Designing a minibinder for hypoxanthine phosphoribosyltransferase

The target is hypoxanthine phosphoribosyltransferase from Bacteroidota.

Target sequence: MGYTAAGKHRILVKDRYFTKYIDSEEIQEAVQKLSDQIYADFKDEVPLFLCVLNGAFMFSSDFMKAYDGICELSFIRLASYKGTQTTEEVKTLIGLSEEIKGRSVIILEDIIDSGITISHLLSDLEKYEPAHLKVASLLLKPDALRTEIKPDYIGIEIPKDFIVGYGLDYDGFGRNLPDIYKILD

Starting binder: VVDEDDVEYVRDILRRAARERRRARREVRRARGGSPRARRRARKRFRAVELFVRAARRLLRRAERELQ

The two are predicted to dock like this:
């Protein structure tokens, strides 16, 4: 069990030290805020939420429990890159064309930093002709953006620091932590 | 291309969703003697978890079909 609070909110995750940064109460407040904002915009519709599997499971689970409207959910798993860097890297394990056309689609992301992956995903999903295509992200690193992406719903803006917890991992470690921790130099 | 690590990841997602469903089902049962608001909240949370389980099952079936 590699996580200890050595009296200074410092923990070891794999081979690096991290300190508590955003606690679970603050996270849940942000989730509720996002849920309320999206409900206000889509309460008269049945939106399709797309949970981006990497670290978005925890966020999406809490979001869906908070959401007051009728909705549908699907997962997107971005395939691991093996060989060429092509559109196949963005292909999902779900046949989304029949689920998306004419729908109000809201992507649920745990974090957007460079914006490259989400920009690719948006471009691919637009091909299925949704009526609306929106991005909701729990976390945004605005100073790390390398694209023109502008998320429609943002929970918390944070600095560029490397973080773990609440679904976010460091080499597979730290994903199950209930709080968000940032790396110590 | 889907490999064994991808399939196992999806299986873990389904196991996590199933655990949440069991918890949510207990919450619904406990809410039966409670206020209408408490019952509505518990049912809402259970419906959300049901969506997760269904989505995870669909994803797993596709991953297993595409396994090399």
């Amino acid at each position: 069990m590699g996580y200890t609070a050595a009296g200074k909110h410092r923990i070891l995750v794999k081979d690096r030290y991290f300190t508590k940064y955003i606690d679970s109460e603050e996270i849940q407040e942000a989730v509720q805020k996002l849920s309320d904002q999206i409900y206000a915009d889509f309460k008269d519709e049945v939106p399709l939420f797309l949970c981006v599997l990497n670290g978005a499971f925890m966020f999406s689970s809490d979001f869906m429990k908070a959401y007051d409207g009728i909705c549908e959910l699907s997962f997107i798993r971005l395939a691991s890159y093996k060989g060429t860097q092509t559109t196949e890297e963005v292909k999902t394990l779900i046949g989304l064309s029949e689920e998306i056309k004419g729908r109000s689609v809201i992507i649920l992301e745990d974090i957007i930093d460079s914006g490259i992956t989400i920009s690719h995903l948006l471009s691919d999903l637009e091909k299925y002709e949704p009526a609306h295509l929106k991005v909701a992200s729990l976390l945004l690193k605005p100073d790390a953006l390398r694209t023109e992406i502008k998320p429609d719903y943002i929970g918390i803006e944070i600095p560029k620091d490397f973080i773990v917890g609440y679904g976010l991992d460091y080499d597979g470690f730290g994903r199950n932590l209930p709080d968000i921790y940032k790396i110590l130099d | 291309v889907v490999d064994e690590d991808d399939v196992e990841y999806v299986r873990d997602i389904l196991r996590r969703a199933a655990r949440e469903r069991r918890r949510a089902r207990r919450e619904v049962r406990r809410a039966r003697g409670g206020s209408p608001r408490a019952r509505r909240r518990a049912r809402k949370r259970f419906r959300a978890v049901e969506l997760f389980v269904r989505a995870a099952r669909r994803l797993l079936r596709r991953a297993e079909r595409e396994l090399q």

All structures and outcomes here are computed, and none has been confirmed by experiment.

Q: In the binder's first helix, Y9 rests on target L53 and R77, and I13 on target L53, F57 and F75. A56, in the second helix, grazes F75. Are Y9→Q, I13→Y and A56→I together harmful or helpful?

A: Very harmful, apparently, with no reliable complex predicted. Larger side chains at 13 and 56 may crowd the same hydrophobic patch, though no edit can be singled out.

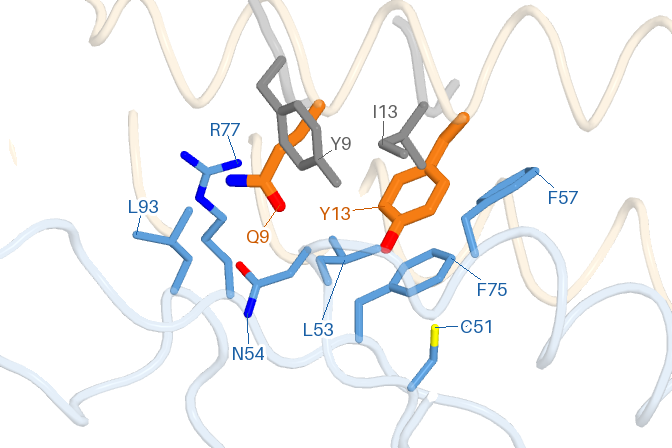
I13→Y and Y9→Q, overlaid on the earlier pose near target L53, F57, F75 and R77, with old side chains gray, new ones orange and target residues blue. In every panel, a dashed line is a polar contact in that particular model; a bond that most other predictions lack is treated as absent in the text.

Q: Binder Y9 lies against target L53 and R77, while binder E20 hydrogen-bonds to S61 and forms a salt bridge with K65. Do Y9→F and E20→M weaken the interaction?

A: No, the predicted interaction tightens, and this design becomes the current lead. F9 adds target N54 to its contacts, M20 settles against F57 and S61, and binder R16 gains a hydrogen bond to N54. Covering F57 with a nonpolar chain may be worth more than the lost salt bridge.

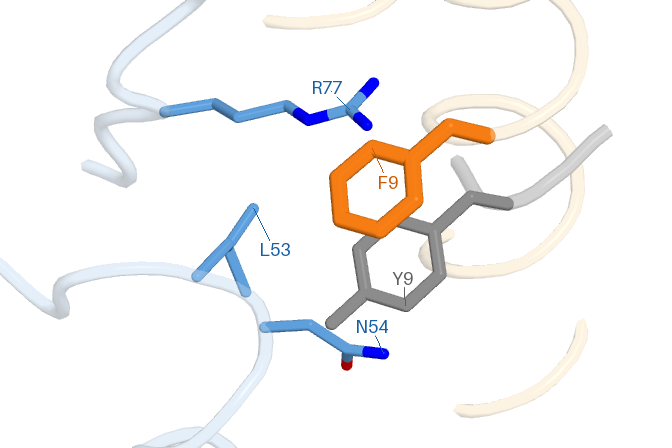
Y9→F beside target L53, N54 and R77.

Q: In the second helix, binder F52 touches target F57, S60, S61, M64, L73 and F75. Binder R62 meets I94 and hydrogen-bonds to the G95 backbone. After F52→R and R62→H, is this a worse binder than the current lead?

A: Yes, it is predicted to bind far worse, with no dependable placement. Burying arginine's charge among mostly nonpolar residues is the likeliest cause.

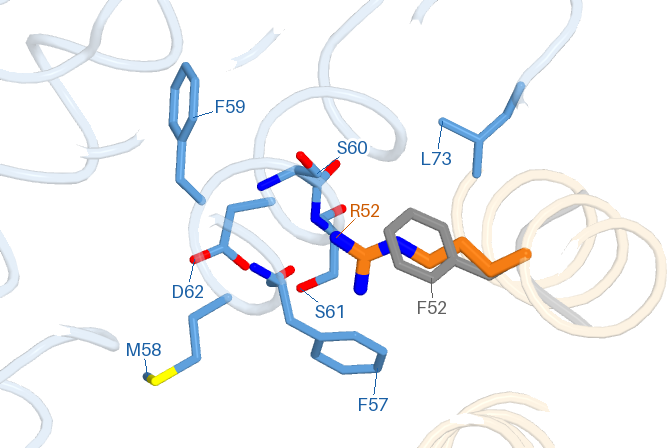
F52→R, overlaid on the earlier pose near target F57, S60, S61 and L73.

Q: Binder M20 covers target F57 and S61, and binder E66 only brushes I94 and G95. Should the variant with M20→A and E66→T bind worse than the current lead?

A: Yes, much worse in the prediction. T66 reaches target I94, but A20 makes no lasting contact, and binder R16 and R62 lose their holds on N54 and I94, respectively. Alanine is probably too short to cover F57.

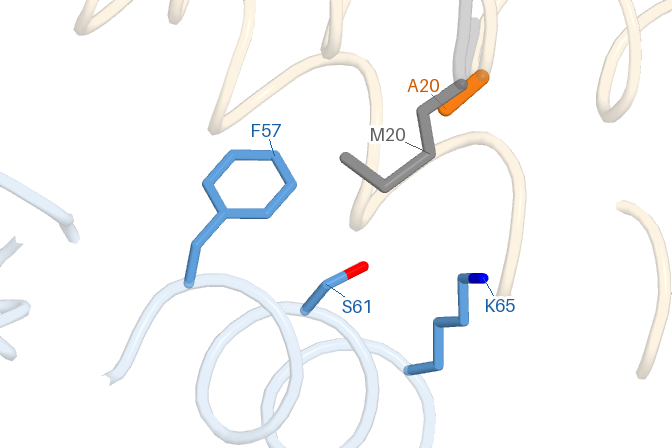
M20→A near target F57, S61 and K65.

Q: Binder A17 skims target F57, M20 sits on F57 and S61, and R62 holds I94 and G95. Do A17→K, M20→F and R62→P harm or help?

A: They appear to do great harm, leaving no trustworthy model of the complex. Proline could distort the second helix, and two bulkier residues could crowd target F57.

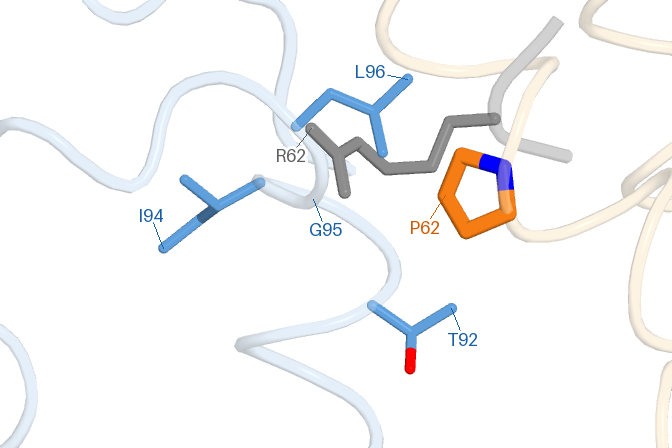
R62→P beside target I94, G95 and L96.

Q: Near the binder's N terminus, V2 touches target I94, and D6 forms salt bridges with R77 and K91. Binder R45 lies against the like-charged target K65. Do V2→D, D6→W and R45→E weaken the interaction?

A: Yes, the modelled interaction weakens. W6 leans on R77 without the salt bridges, and E45 touches K65 without forming one. Binder D3 pairs with K91, but D2, L59 and R62 all lose their hold on target I94. Uncovering I94 and removing D6's charge probably outweigh the gains.

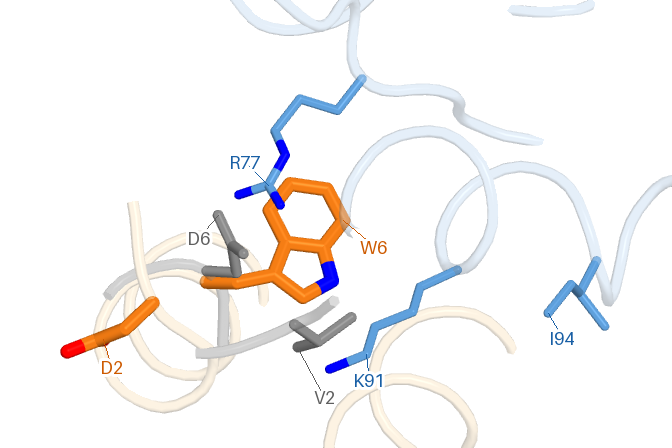
D6→W and V2→D near target R77, K91 and I94.

Q: Binder I13 nestles among target L53, F57 and F75. Binder R58 hydrogen-bonds to the L73 backbone and pairs with E99. Is the binder worse than the current lead after I13→D and R58→H?

A: Yes, predicted binding is far worse, and the binder's position becomes uncertain. Aspartate at 13 is the main suspect, since it would give up water without finding a compensating charge.

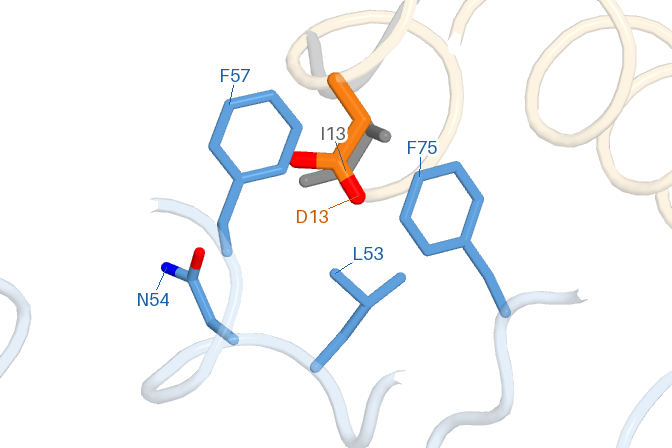
I13→D, overlaid on the earlier pose near target L53, F57 and F75.

Q: On the second helix, binder A48 fits against target M64 and K65, and L59 against F75 and I94. Should A48→R with L59→E bind worse than the current lead?

A: Yes, far worse is expected, and no convincing complex emerges. Arginine may not fit the small space at 48, and glutamate is a poor match for the nonpolar neighbors of 59.

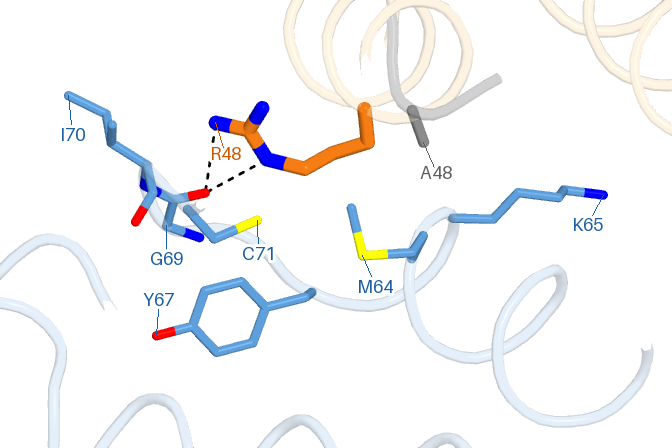
A48→R beside target M64, K65 and Y67.

Q: Binder F9 contacts target L53, N54 and R77, while binder L51 just reaches M64, C71 and L73. Are F9→Y and L51→M harmful or helpful?

A: Neither, going by the prediction, so the current lead stays. Y9 keeps the same partners, and M51 lies along target M64, C71 and E72. Unless these edits cancel out, the hydroxyl at 9 matters little, which points to E20→M as the source of the earlier gain.

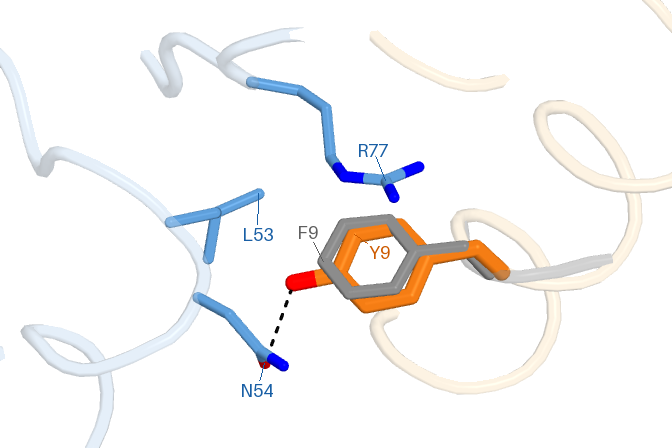
F9→Y beside target L53, N54 and R77.

Q: Binder D6 pairs with target R77 and K91, and I13 sits against L53, F57 and F75. Do D6→K and I13→N weaken the interaction?

A: Yes, severely in the model, which finds no reliable arrangement. Lysine would face two positive charges, and asparagine would bring a polar group into a hydrophobic patch. Either could be responsible.

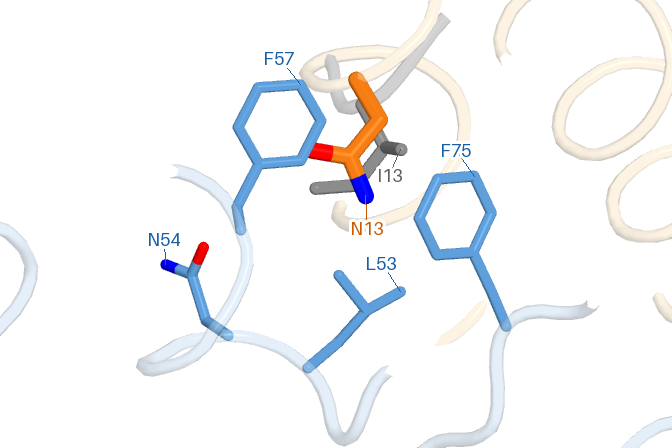
I13→N, overlaid on the earlier pose near target L53, F57 and F75.

Q: Binder V2 touches target I94. Binder I13 and F52 share target F57 and F75, with F52 also reaching M64 and L73. Do V2→A, I13→Y and F52→N make a worse binder than the current lead?

A: Yes, a far worse one by prediction, with no credible docking. Changing both central residues probably disrupts the close nonpolar fit between the helices and the target.

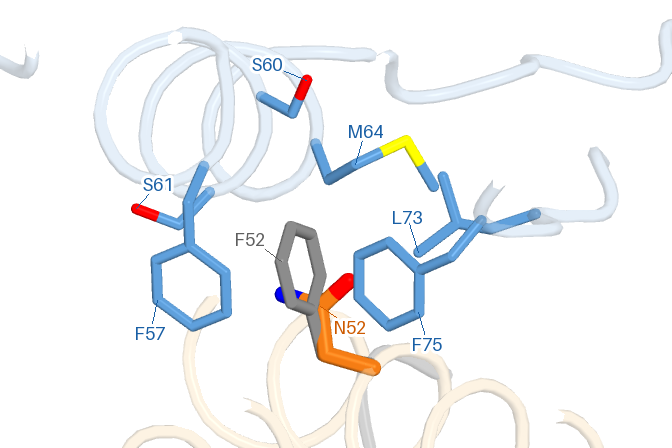
F52→N, overlaid on the earlier pose near target F57, M64, L73 and F75.

Q: Binder F9 lies on target L53, N54 and R77. Binder K44 bonds to the A66 backbone and pairs with D68, and A55 meets L73 and F75. Should F9→S, K44→H and A55→G bind worse than the current lead?

A: No, predicted binding is about the same, and the edits are not kept. H44 hydrogen-bonds to the backbone of target K65 and Y67, while S9 and G55 make only faint contact. Binder I13, R16 and L59 each lose a contact, and L51 gains one. The contacts do not readily explain this tolerance.

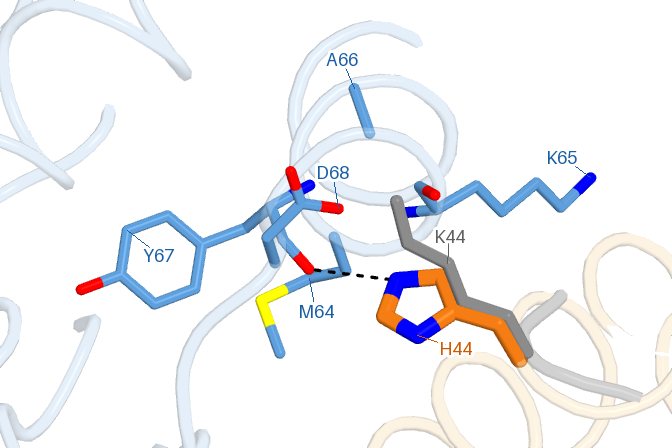
K44→H near target K65, A66, Y67 and D68.

Q: Binder V2 meets target I94, I13 meets L53, F57 and F75, and R45 lies beside K65. Are V2→E, I13→M and R45→Q harmful or helpful?

A: Strongly harmful, the prediction suggests. Q45 still touches target K65, but M13 misses F75, both E2 and L59 come away from I94, and binder R16 loses its bond to N54. Isoleucine's branched shape may matter, though the previous design tolerated similar losses, so the cause is unclear.

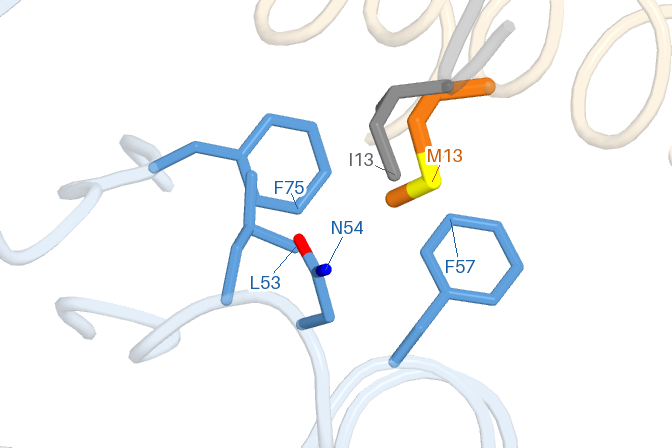
I13→M near target L53, F57 and F75.

Q: Binder K44 holds target A66 and D68, F52 fills the patch around F57, M64, L73 and F75, and L59 spans F75 and I94. Do K44→L, F52→M and L59→A weaken the interaction?

A: Yes, predicted binding falls sharply, with no well-defined complex. Losing the polar bonds at 44 while shrinking 59 may leave the second helix too little grip.

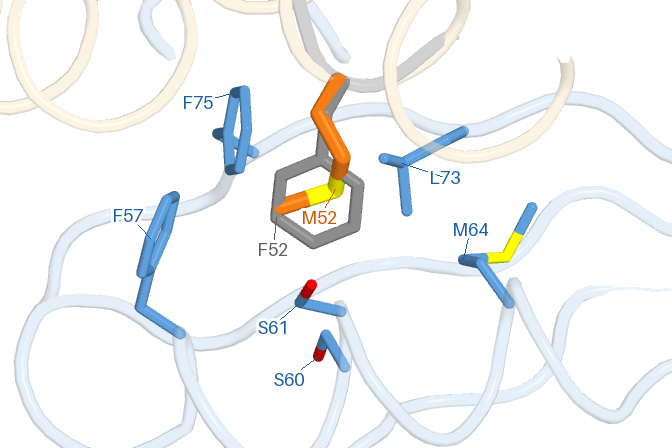
F52→M among target F57, M64, L73 and F75.

Q: Binder F52 occupies that same patch, R58 bonds to the target's L73 backbone and E99, and L59 touches F75 and I94. After F52→M, R58→N and L59→F, is the binder worse than the current lead?

A: No, it is predicted to bind better and becomes the current lead. M52 retains target F57, S61, L73 and F75, and N58 has no stable contact. F59 spreads across L53, F75, I76, I94 and G95. That wider coverage plausibly drives the gain, although no design tests it alone. Methionine at 52 is evidently acceptable in this combination.

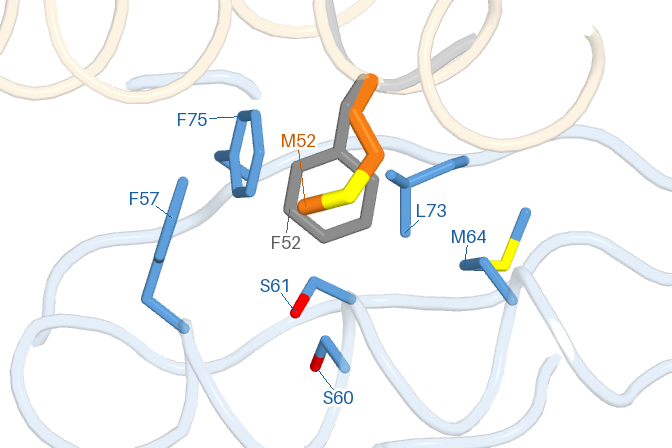
F52→M beside target F57, S61, L73 and F75.

This last design is the best overall, carrying Y9→F, E20→M, F52→M, R58→N and L59→F. Its interface is confidently modelled, and it is predicted to bind far better than the starting binder.

Final binder: VVDEDDVEFVRDILRRAARMRRRARREVRRARGGSPRARRRARKRFRAVELMVRAARNFLRRAERELQ

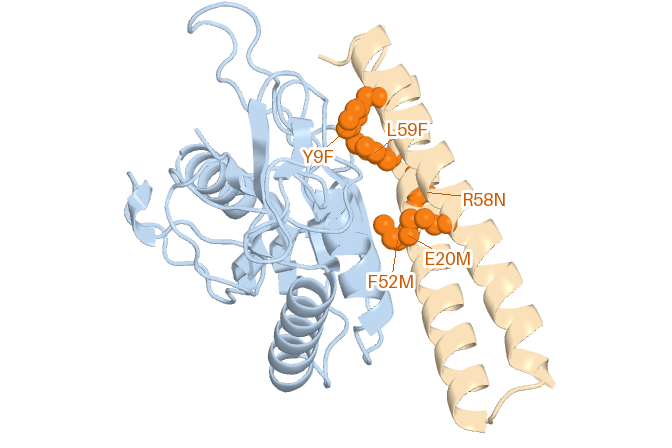
The final complex, with the target pale blue, the binder pale orange and side chains that differ from the start as orange spheres.

The predictions favor nonpolar coverage of target L53, F57, L73, F75 and I94. On the binder, that means isoleucine at 13, methionine at 20, phenylalanine or methionine at 52, and a large hydrophobic residue such as phenylalanine at 59. Around this core they favor a small residue at 48, an acid at 6 facing target R77, and a hydrogen-bonding side chain at 44 near target D68. Positions 9, 51 and 55 look more forgiving, and arginine at 58 appears dispensable.

The predictions disfavor charged or polar residues at binder positions 13, 52 and 59, alanine at 20 or 59, acids at 2 and proline at 62. Because every design combines edits, these preferences for individual positions remain inferences.